The target is a tail terminator from Bacillota, a type of protein that caps the growing tail of a phage.

Target sequence: MITPVLLVDELRDFIEPIVQNYWLETNMGTSKPPQVITGYLPPKDPTKEDPDFPFVIVRLSDGTDEQDGATITVHIIVGAYSRDSQQGWKDVANVIQRIWTELFKRRTIGNKFRVEYPMKFEIPEDQPYPHWVGIMTTTWTVAHPVLEPALEGIDYE

The binding site is a patch of β-strands flanked by proline-rich loops, with nonpolar side chains among charged ones. Against it sits a helical minibinder of 91 residues.

Starting binder sequence: MKEELLKELEEMKNSDNPDFEAAKNLIKKFLEALDESGSDDPETIKMKKFLVSFFIFFLVEKIINPGKLDREEEKRVTKEKIEELIELLRQ

Modelled complex:
Amino acid sequence: MITPVLLVDELRDFIEPIVQNYWLETNMGTSKPPQVITGYLPPKDPTKEDPDFPFVIVRLSDGTDEQDGATITVHIIVGAYSRDSQQGWKDVANVIQRIWTELFKRRTIGNKFRVEYPMKFEIPEDQPYPHWVGIMTTTWTVAHPVLEPALEGIDYE
Amino acid sequence: MKEELLKELEEMKNSDNPDFEAAKNLIKKFLEALDESGSDDPETIKMKKFLVSFFIFFLVEKIINPGKLDREEEKRVTKEKIEELIELLRQ
Repeated sequence: MITPVLLVDELRDFIEPIVQNYWLETNMGTSKPPQVITGYLPPKDPTKEDPDFPFVIVRLSDGTDEQDGATITVHIIVGAYSRDSQQGWKDVANVIQRIWTELFKRRTIGNKFRVEYPMKFEIPEDQPYPHWVGIMTTTWTVAHPVLEPALEGIDYE
Repeated sequence: MKEELLKELEEMKNSDNPDFEAAKNLIKKFLEALDESGSDDPETIKMKKFLVSFFIFFLVEKIINPGKLDREEEKRVTKEKIEELIELLRQ
């Protein structure tokens, strides 16, 4: 049995150090690295002074169980704040590019989950300026480094 | 402005076929109106914060779920999120 929740947690832990050096603007005139969270946007508490942006959200989407293994789809949602109406999208694109690069280098996280090609991203035209959002779509399989070749295509037991 | 927004959200919640695009466009309409007003009062800032969050929800759902949700489920989710936004605005 696969544990998609484990993948999401491992991916969060993989991404957090990757983005920790990106000091991105907040709506309060400060800069900080993106908050990396799983599952949902941060709570909206009007008494809290911490800005919601910048963020990276790791969101489980779906999974399928196939004869040759299981796949899991995870979305990575990047949000940034920028008053640069012409170039603000770059803050999102740069974070996506970095995460993409590190995933290509590693391929396997948590000793168990392998990211598969293709990976894709989208930065929508319809942005809520001065907030910018981009979405990565990633596909994962369970890595079986000790699985014998004659057992290719085995469903989980 | 808040009263107008609440009225239109209630109308959309009670409409026959709300969807993610309609909700997103309604929220954007009010985000643009609030930006044009230029108001900096705390209530306006709070309202903008909620509207941005829900705009992003509907924007992302449109991108990640093209054809994955059937129409009845999209309608249900849209109504639930509109009700959640209404509750937050009334606080």

Binder helix 3 supplies most of the starting interface. Its Val52, Ile56 and Val60 together cover target Phe53, His131, Val133, Ile77 and Ile135, while its Phe55 and Leu59 lie along the target loop from Pro124 to Pro128. Salt bridges join binder Lys24 and Lys28 to target Asp126, binder Glu61 to target Arg59, and binder Lys68 to target Asp62.

All structures and binding outcomes here are computed predictions, with no measured affinities behind them. Each step mutates the running best and is compared with it.

## Step 1: K49R/S53M

K49R/S53M, in helix 3, is expected to help. Binder Lys49 and Ser53 only graze the target. Now binder Arg49 forms a salt bridge with target Asp52 and a hydrogen bond to the target Asp50 backbone, while binder Met53 reaches target Leu41, Asp50 and Phe53. Binder Phe54 and Phe57 also settle against target Pro42. The longer, nonpolar methionine plausibly fills space that serine leaves open, though either mutation could contribute. Both are kept.

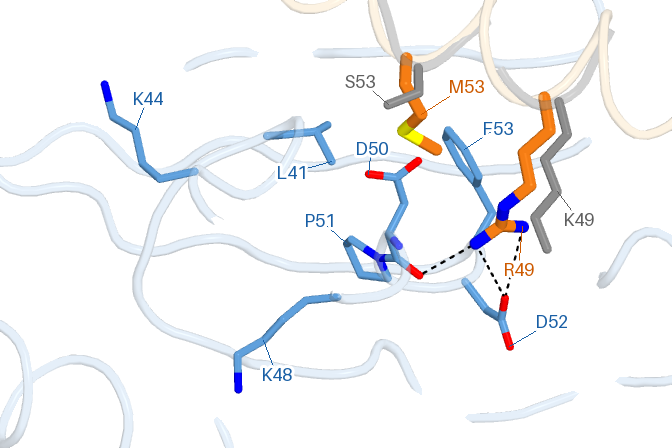
K49R/S53M near target Leu41, Asp50, Asp52 and Phe53, with old side chains gray, new ones orange and target residues blue. Each close-up shows one of several predicted models, with close polar atoms joined by dashes; only those that persist from model to model count as bonds in the text.

## Step 2: K28R/K81E

K28R/K81E leaves predicted binding about the same. In helix 2, binder Arg28 preserves the salt bridge to target Asp126 but loses lysine's packing there. In helix 4, binder Glu81 trades a glancing contact with target Pro42 for a salt bridge to target Lys44. Surface ion pairs compete with water, which may limit their value. Neither mutation is kept.

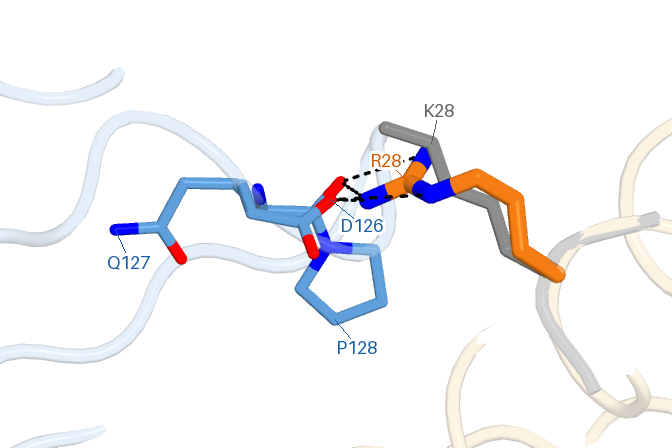
K28R beside target Asp126, Gln127 and Pro128.

## Step 3: L59M

The calculation is essentially indifferent to L59M, in helix 3. Methionine rests on target Pro124 as leucine does, and also reaches target Val133. Either nonpolar chain seems adequate here, and the binder retains Leu59.

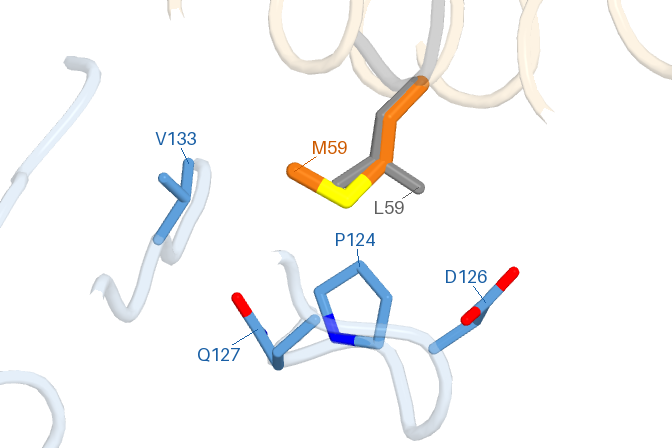
L59M near target Pro124 and Val133.

## Step 4: K28G/K81H

With K28G/K81H, predicted binding is roughly unchanged. Binder Gly28 gives up both the packing and the salt bridge with target Asp126, and binder His81 finds no lasting partner. The bridge appears dispensable in this design, perhaps because binder Lys24 pairs with the same aspartate. The running best stands.

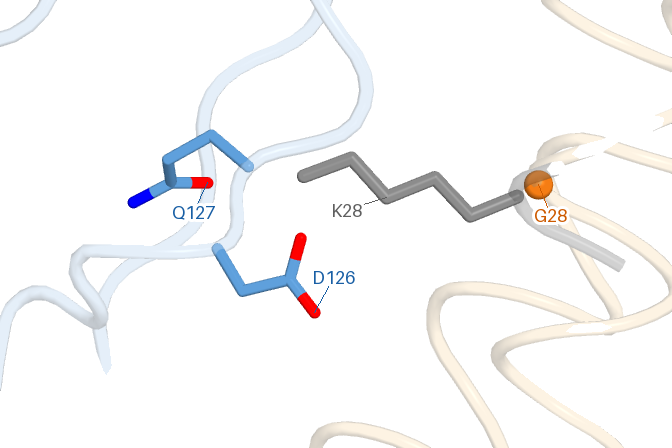
K28G beside target Asp126 and Gln127.

## Step 5: R49E/F55G

R49E/F55G is strongly disfavored by the calculation. Binder Glu49 abandons target Asp50 and Asp52 for a hydrogen bond to target Asn27. Binder Gly55 loses all of the ring's packing on target Asp126, Gln127 and Pro128, and the binder shifts position. Charge repulsion, an emptied contact surface and glycine's weakening of helix 3 could all contribute. The pair is discarded.

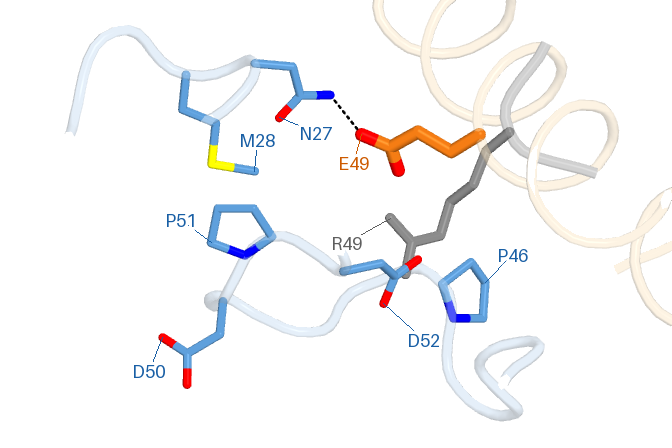
R49E among target Asn27, Asp50 and Asp52.

## Step 6: V52A/F54Y

V52A/F54Y, in helix 3, gives a better predicted binder. Binder Ala52 keeps valine's contact with target His131 and exchanges target Phe53 for Pro128. Binder Tyr54 sits on target Pro42, as phenylalanine does.

Helix 2 also engages more fully: binder Leu31 meets target Pro128, binder Asp35 meets target Tyr129, and binder Lys28 trades packing on target Asp126 for a hydrogen bond to the target Gln127 backbone. The smaller alanine may let this loop approach, although its effect cannot be separated from tyrosine's. Both mutations join the running best.

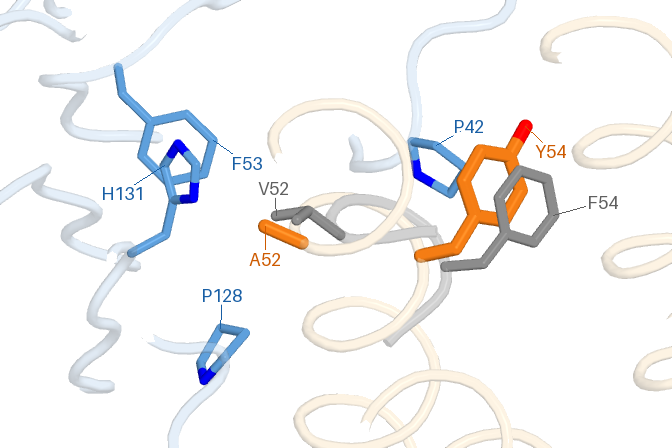
V52A/F54Y with target Pro42, Phe53, Pro128 and His131.

## Step 7: K28R/F55L

K28R/F55L is expected to hurt badly. Binder Arg28 still bridges to target Asp126, and its backbone hydrogen bond moves there from target Gln127. Binder Leu55 touches only target Pro128, whereas phenylalanine also spans target Asp126 and Gln127. Since K28R is tolerated in step 2, losing the broad ring is the likelier cause. Neither change is kept.

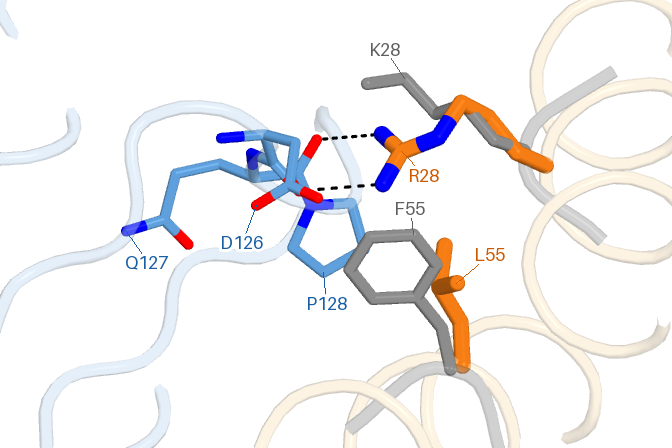
K28R/F55L against target Asp126, Gln127 and Pro128.

## Step 8: K48R/I63V

K48R/I63V, toward opposite ends of helix 3, makes a poorer predicted binder. Binder Arg48 presses on target Pro130 and His131, which lysine only brushes, but brings its positive charge near target Arg83. Binder Val63 keeps target Glu122 and adds target Ile135, while binder Met53 loses target Phe53. Repulsion may outweigh the added packing, though the valine could also be responsible. Both are dropped.

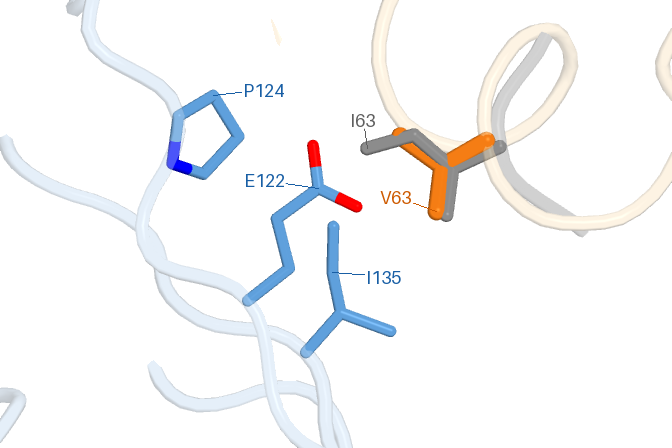
I63V near target Glu122, Pro124 and Ile135.

## Step 9: D35H/R49A

D35H/R49A is predicted to make little difference. Binder His35 lies against target Tyr129 just as aspartate does. Binder Ala49 loses arginine's salt bridge to target Asp52 and its packing on target Phe53, but touches target Pro51, as binder Phe50 and Met53 now do too. The new packing may offset the loss. The running best is unchanged.

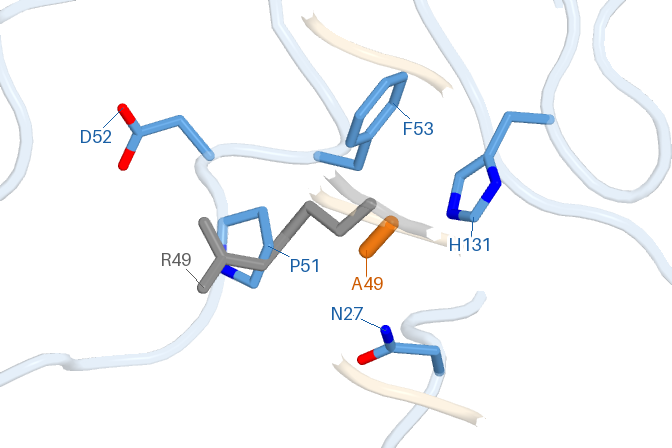
R49A beside target Pro51, Asp52 and Phe53.

## Step 10: F55V/L59R

The calculation heavily disfavors F55V/L59R. Of the ring's contacts, binder Val55 retains only target Pro128. Binder Arg59 stays on target Pro124 and gains a salt bridge to target Asp126, but binder Lys28 loses its hydrogen bond to the same loop. As in steps 5 and 7, the missing phenylalanine is a plausible cause, though a charge at nonpolar position 59 may add to the cost. The pair is rejected.

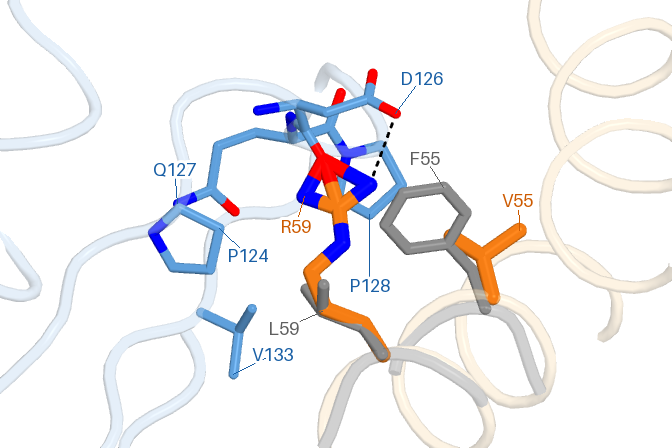
F55V/L59R along target Pro124, Asp126, Gln127 and Pro128.

## Step 11: L31F/K81G

L31F/K81G yields a much poorer predicted binder. Binder Phe31 keeps target Pro128 and adds target Tyr129, but binder Asp35 loses that tyrosine and binder Lys28 loses its hydrogen bond to target Gln127. The bulkier ring may disturb the fit of helix 2. Binder Gly81 gives up only a faint contact with target Pro42, but could destabilize helix 4. Neither is carried forward.

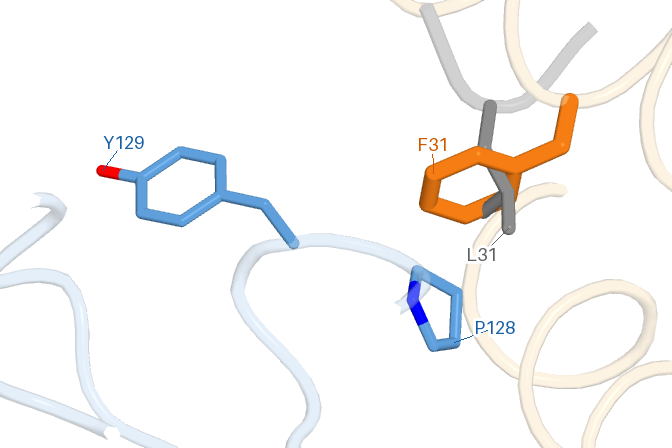
L31F against target Pro128 and Tyr129.

## Step 12: R49K

R49K, which restores the starting residue, is favored by the calculation. Binder Lys49 makes the same salt bridge to target Asp52 and the same contact with target Phe53 as arginine, while binder Met53 loses its packing on that phenylalanine. These contacts do not explain the gain. The result hints that methionine drives the improvement in step 1, although the surrounding design has since changed. Lys49 enters the running best.

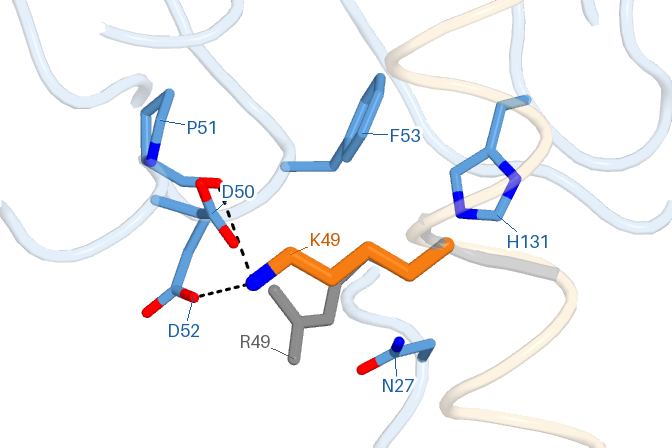
R49K near target Asp50, Asp52 and Phe53.

## Step 13: L31I/I56L

L31I/I56L is expected to hurt. Binder Ile31 still touches target Pro128. In the middle of helix 3, binder Leu56 keeps target Phe53, Pro128 and Val133 but loses target Leu41. Both swaps alter branching without changing size, suggesting that shape matters at one or both positions. Neither is retained.

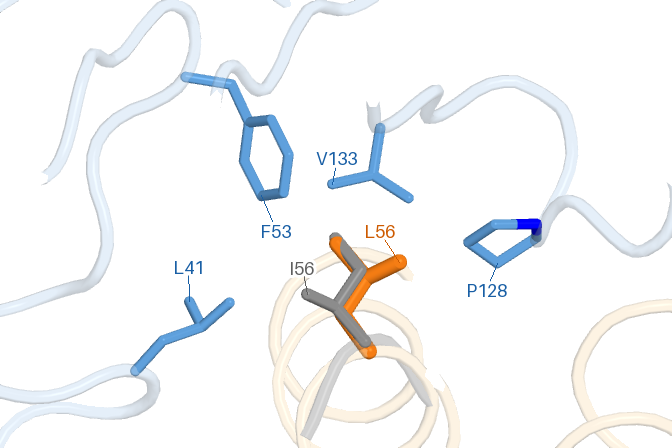
I56L among target Leu41, Phe53, Pro128 and Val133.

## Step 14: Y54W/I56L

A far poorer predicted binder results from Y54W/I56L. Binder Trp54 stays on target Pro42, and this time binder Leu56 keeps all of isoleucine's partners. Binder Met53 gains contacts, while binder Val60 loses target Ile77. The large indole may change how helix 3 sits, but the contacts hardly account for so large a drop, and I56L remains a suspect too. Both are discarded.

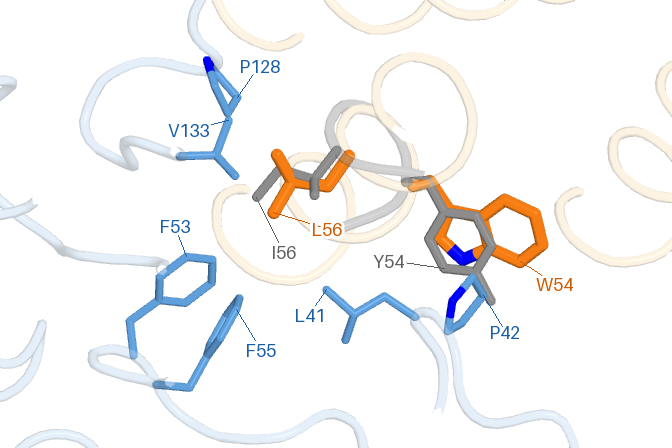
Y54W/I56L with target Leu41, Pro42, Phe53, Pro128 and Val133.

## Step 15: L59P

L59P is expected to hurt severely. Binder Leu59 rests on target Pro124, but the proline variant cannot be placed reliably on the target, so its contacts are unknown. Proline lacks the backbone NH needed for helical hydrogen bonding. Since methionine is tolerated here, distortion of helix 3 is the likely explanation. Leucine stays.

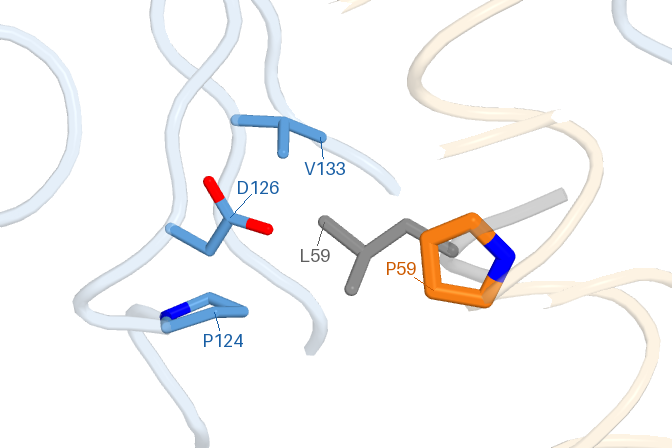
L59P, laid onto the earlier design's pose, near target Pro124, Asp126 and Val133.

## Step 16: L69I/I82L

L69I/I82L is about neutral in the calculation. Binder position 69 lies in a loop and position 82 in helix 4, and neither holds a persistent target contact before or after. Such conservative swaps presumably leave the interface undisturbed. The running best stands.

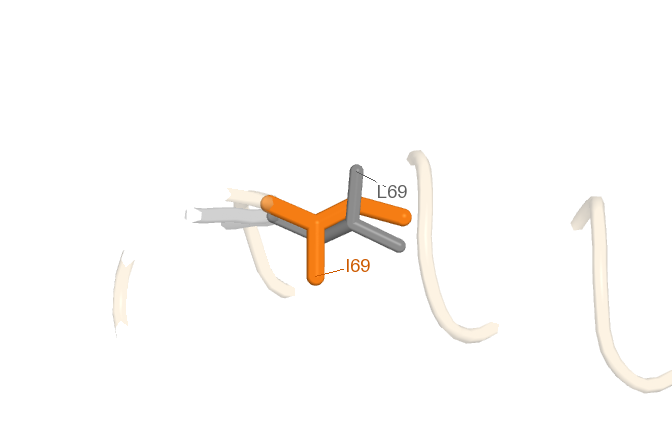
L69I, with no target residue close enough to be drawn.

## Step 17: L31W/K48S

The calculation strongly disfavors L31W/K48S. Binder Trp31 keeps target Pro128 and adds packing and a backbone hydrogen bond with target Tyr129, yet binder Lys28 loses its bond to target Gln127. The echo of step 11 suggests that large rings fit poorly here. Binder Ser48 also gives up most of lysine's contact with target Pro130, so both mutations may contribute. Neither is kept.

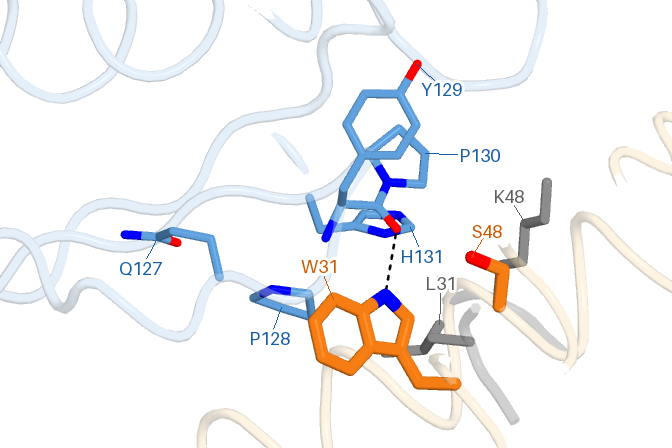
L31W/K48S along the target segment from Gln127 to His131.

## Step 18: I56Y/E61Q

I56Y/E61Q makes a much poorer predicted binder. Beforehand, binder Ile56 nestles among target Leu41, Phe53, Pro128 and Val133, and binder Glu61 pairs with target Arg59. The variant has no trustworthy modelled placement. Tyrosine may be too large and polar for that hollow, and neutral glutamine cannot form the salt bridge, but their effects cannot be separated. Both are rejected.

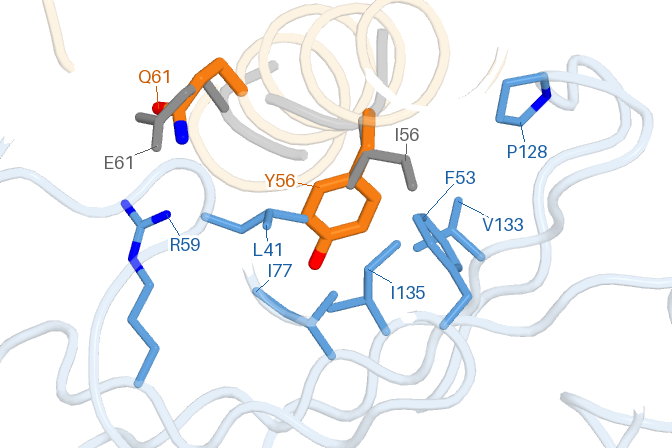
I56Y/E61Q, laid onto the earlier design's pose, near target Leu41, Phe53, Arg59 and Val133.

## The resulting design

The overall best is the design from step 12, a far better predicted binder than the start, with a confidently modelled interface. It carries V52A/S53M/F54Y, position 49 having returned to lysine.

Final binder sequence: MKEELLKELEEMKNSDNPDFEAAKNLIKKFLEALDESGSDDPETIKMKKFLAMYFIFFLVEKIINPGKLDREEEKRVTKEKIEELIELLRQ

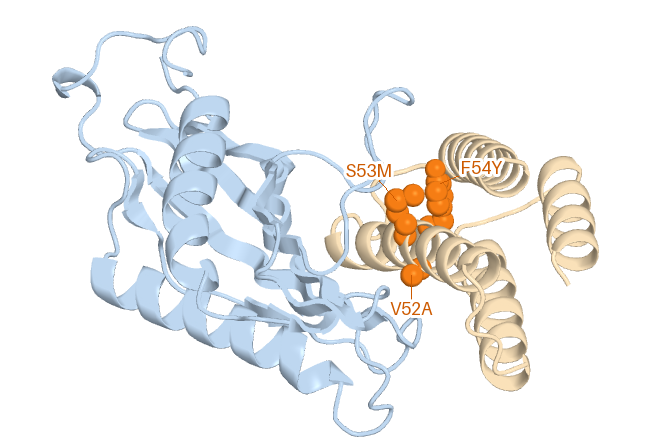
The whole final complex, with the target pale blue, the binder pale orange and the side chains of V52A/S53M/F54Y as orange spheres.

## What this target wants

The predictions favor an unbroken helix 3 with a closely fitted nonpolar face. Binder Ile56 and Val60 cover the target's hydrophobic center, while binder Phe55 spans target Asp126 to Pro128. Binder position 59 accepts leucine or methionine against target Pro124. The favored combination nearby is a small Ala52 by target Pro128 and His131, a long Met53 by target Leu41, and Tyr54 on target Pro42. From helix 2, the medium-sized binder Leu31 also meets target Pro128.

Around this core, the best design matches charges: binder lysines face target Asp52, Asp62 and Asp126, and binder Asp40 and Glu61 face target Arg83 and Arg59, respectively. Lysine is favored over arginine at binder position 49, although variants lacking the salt bridge at 28 or 49 hold their own in the calculation.

The predictions argue against proline at binder position 59. With less certainty, because the mutations come in pairs, they also argue against smaller residues at 55, replacing isoleucine at 56, large rings at 31, tryptophan at 54, and like charges near target Asp52 or Arg83. Added contacts alone do not ensure a better predicted binder; the calculation appears to favor side chains that let both helices sit against the target together.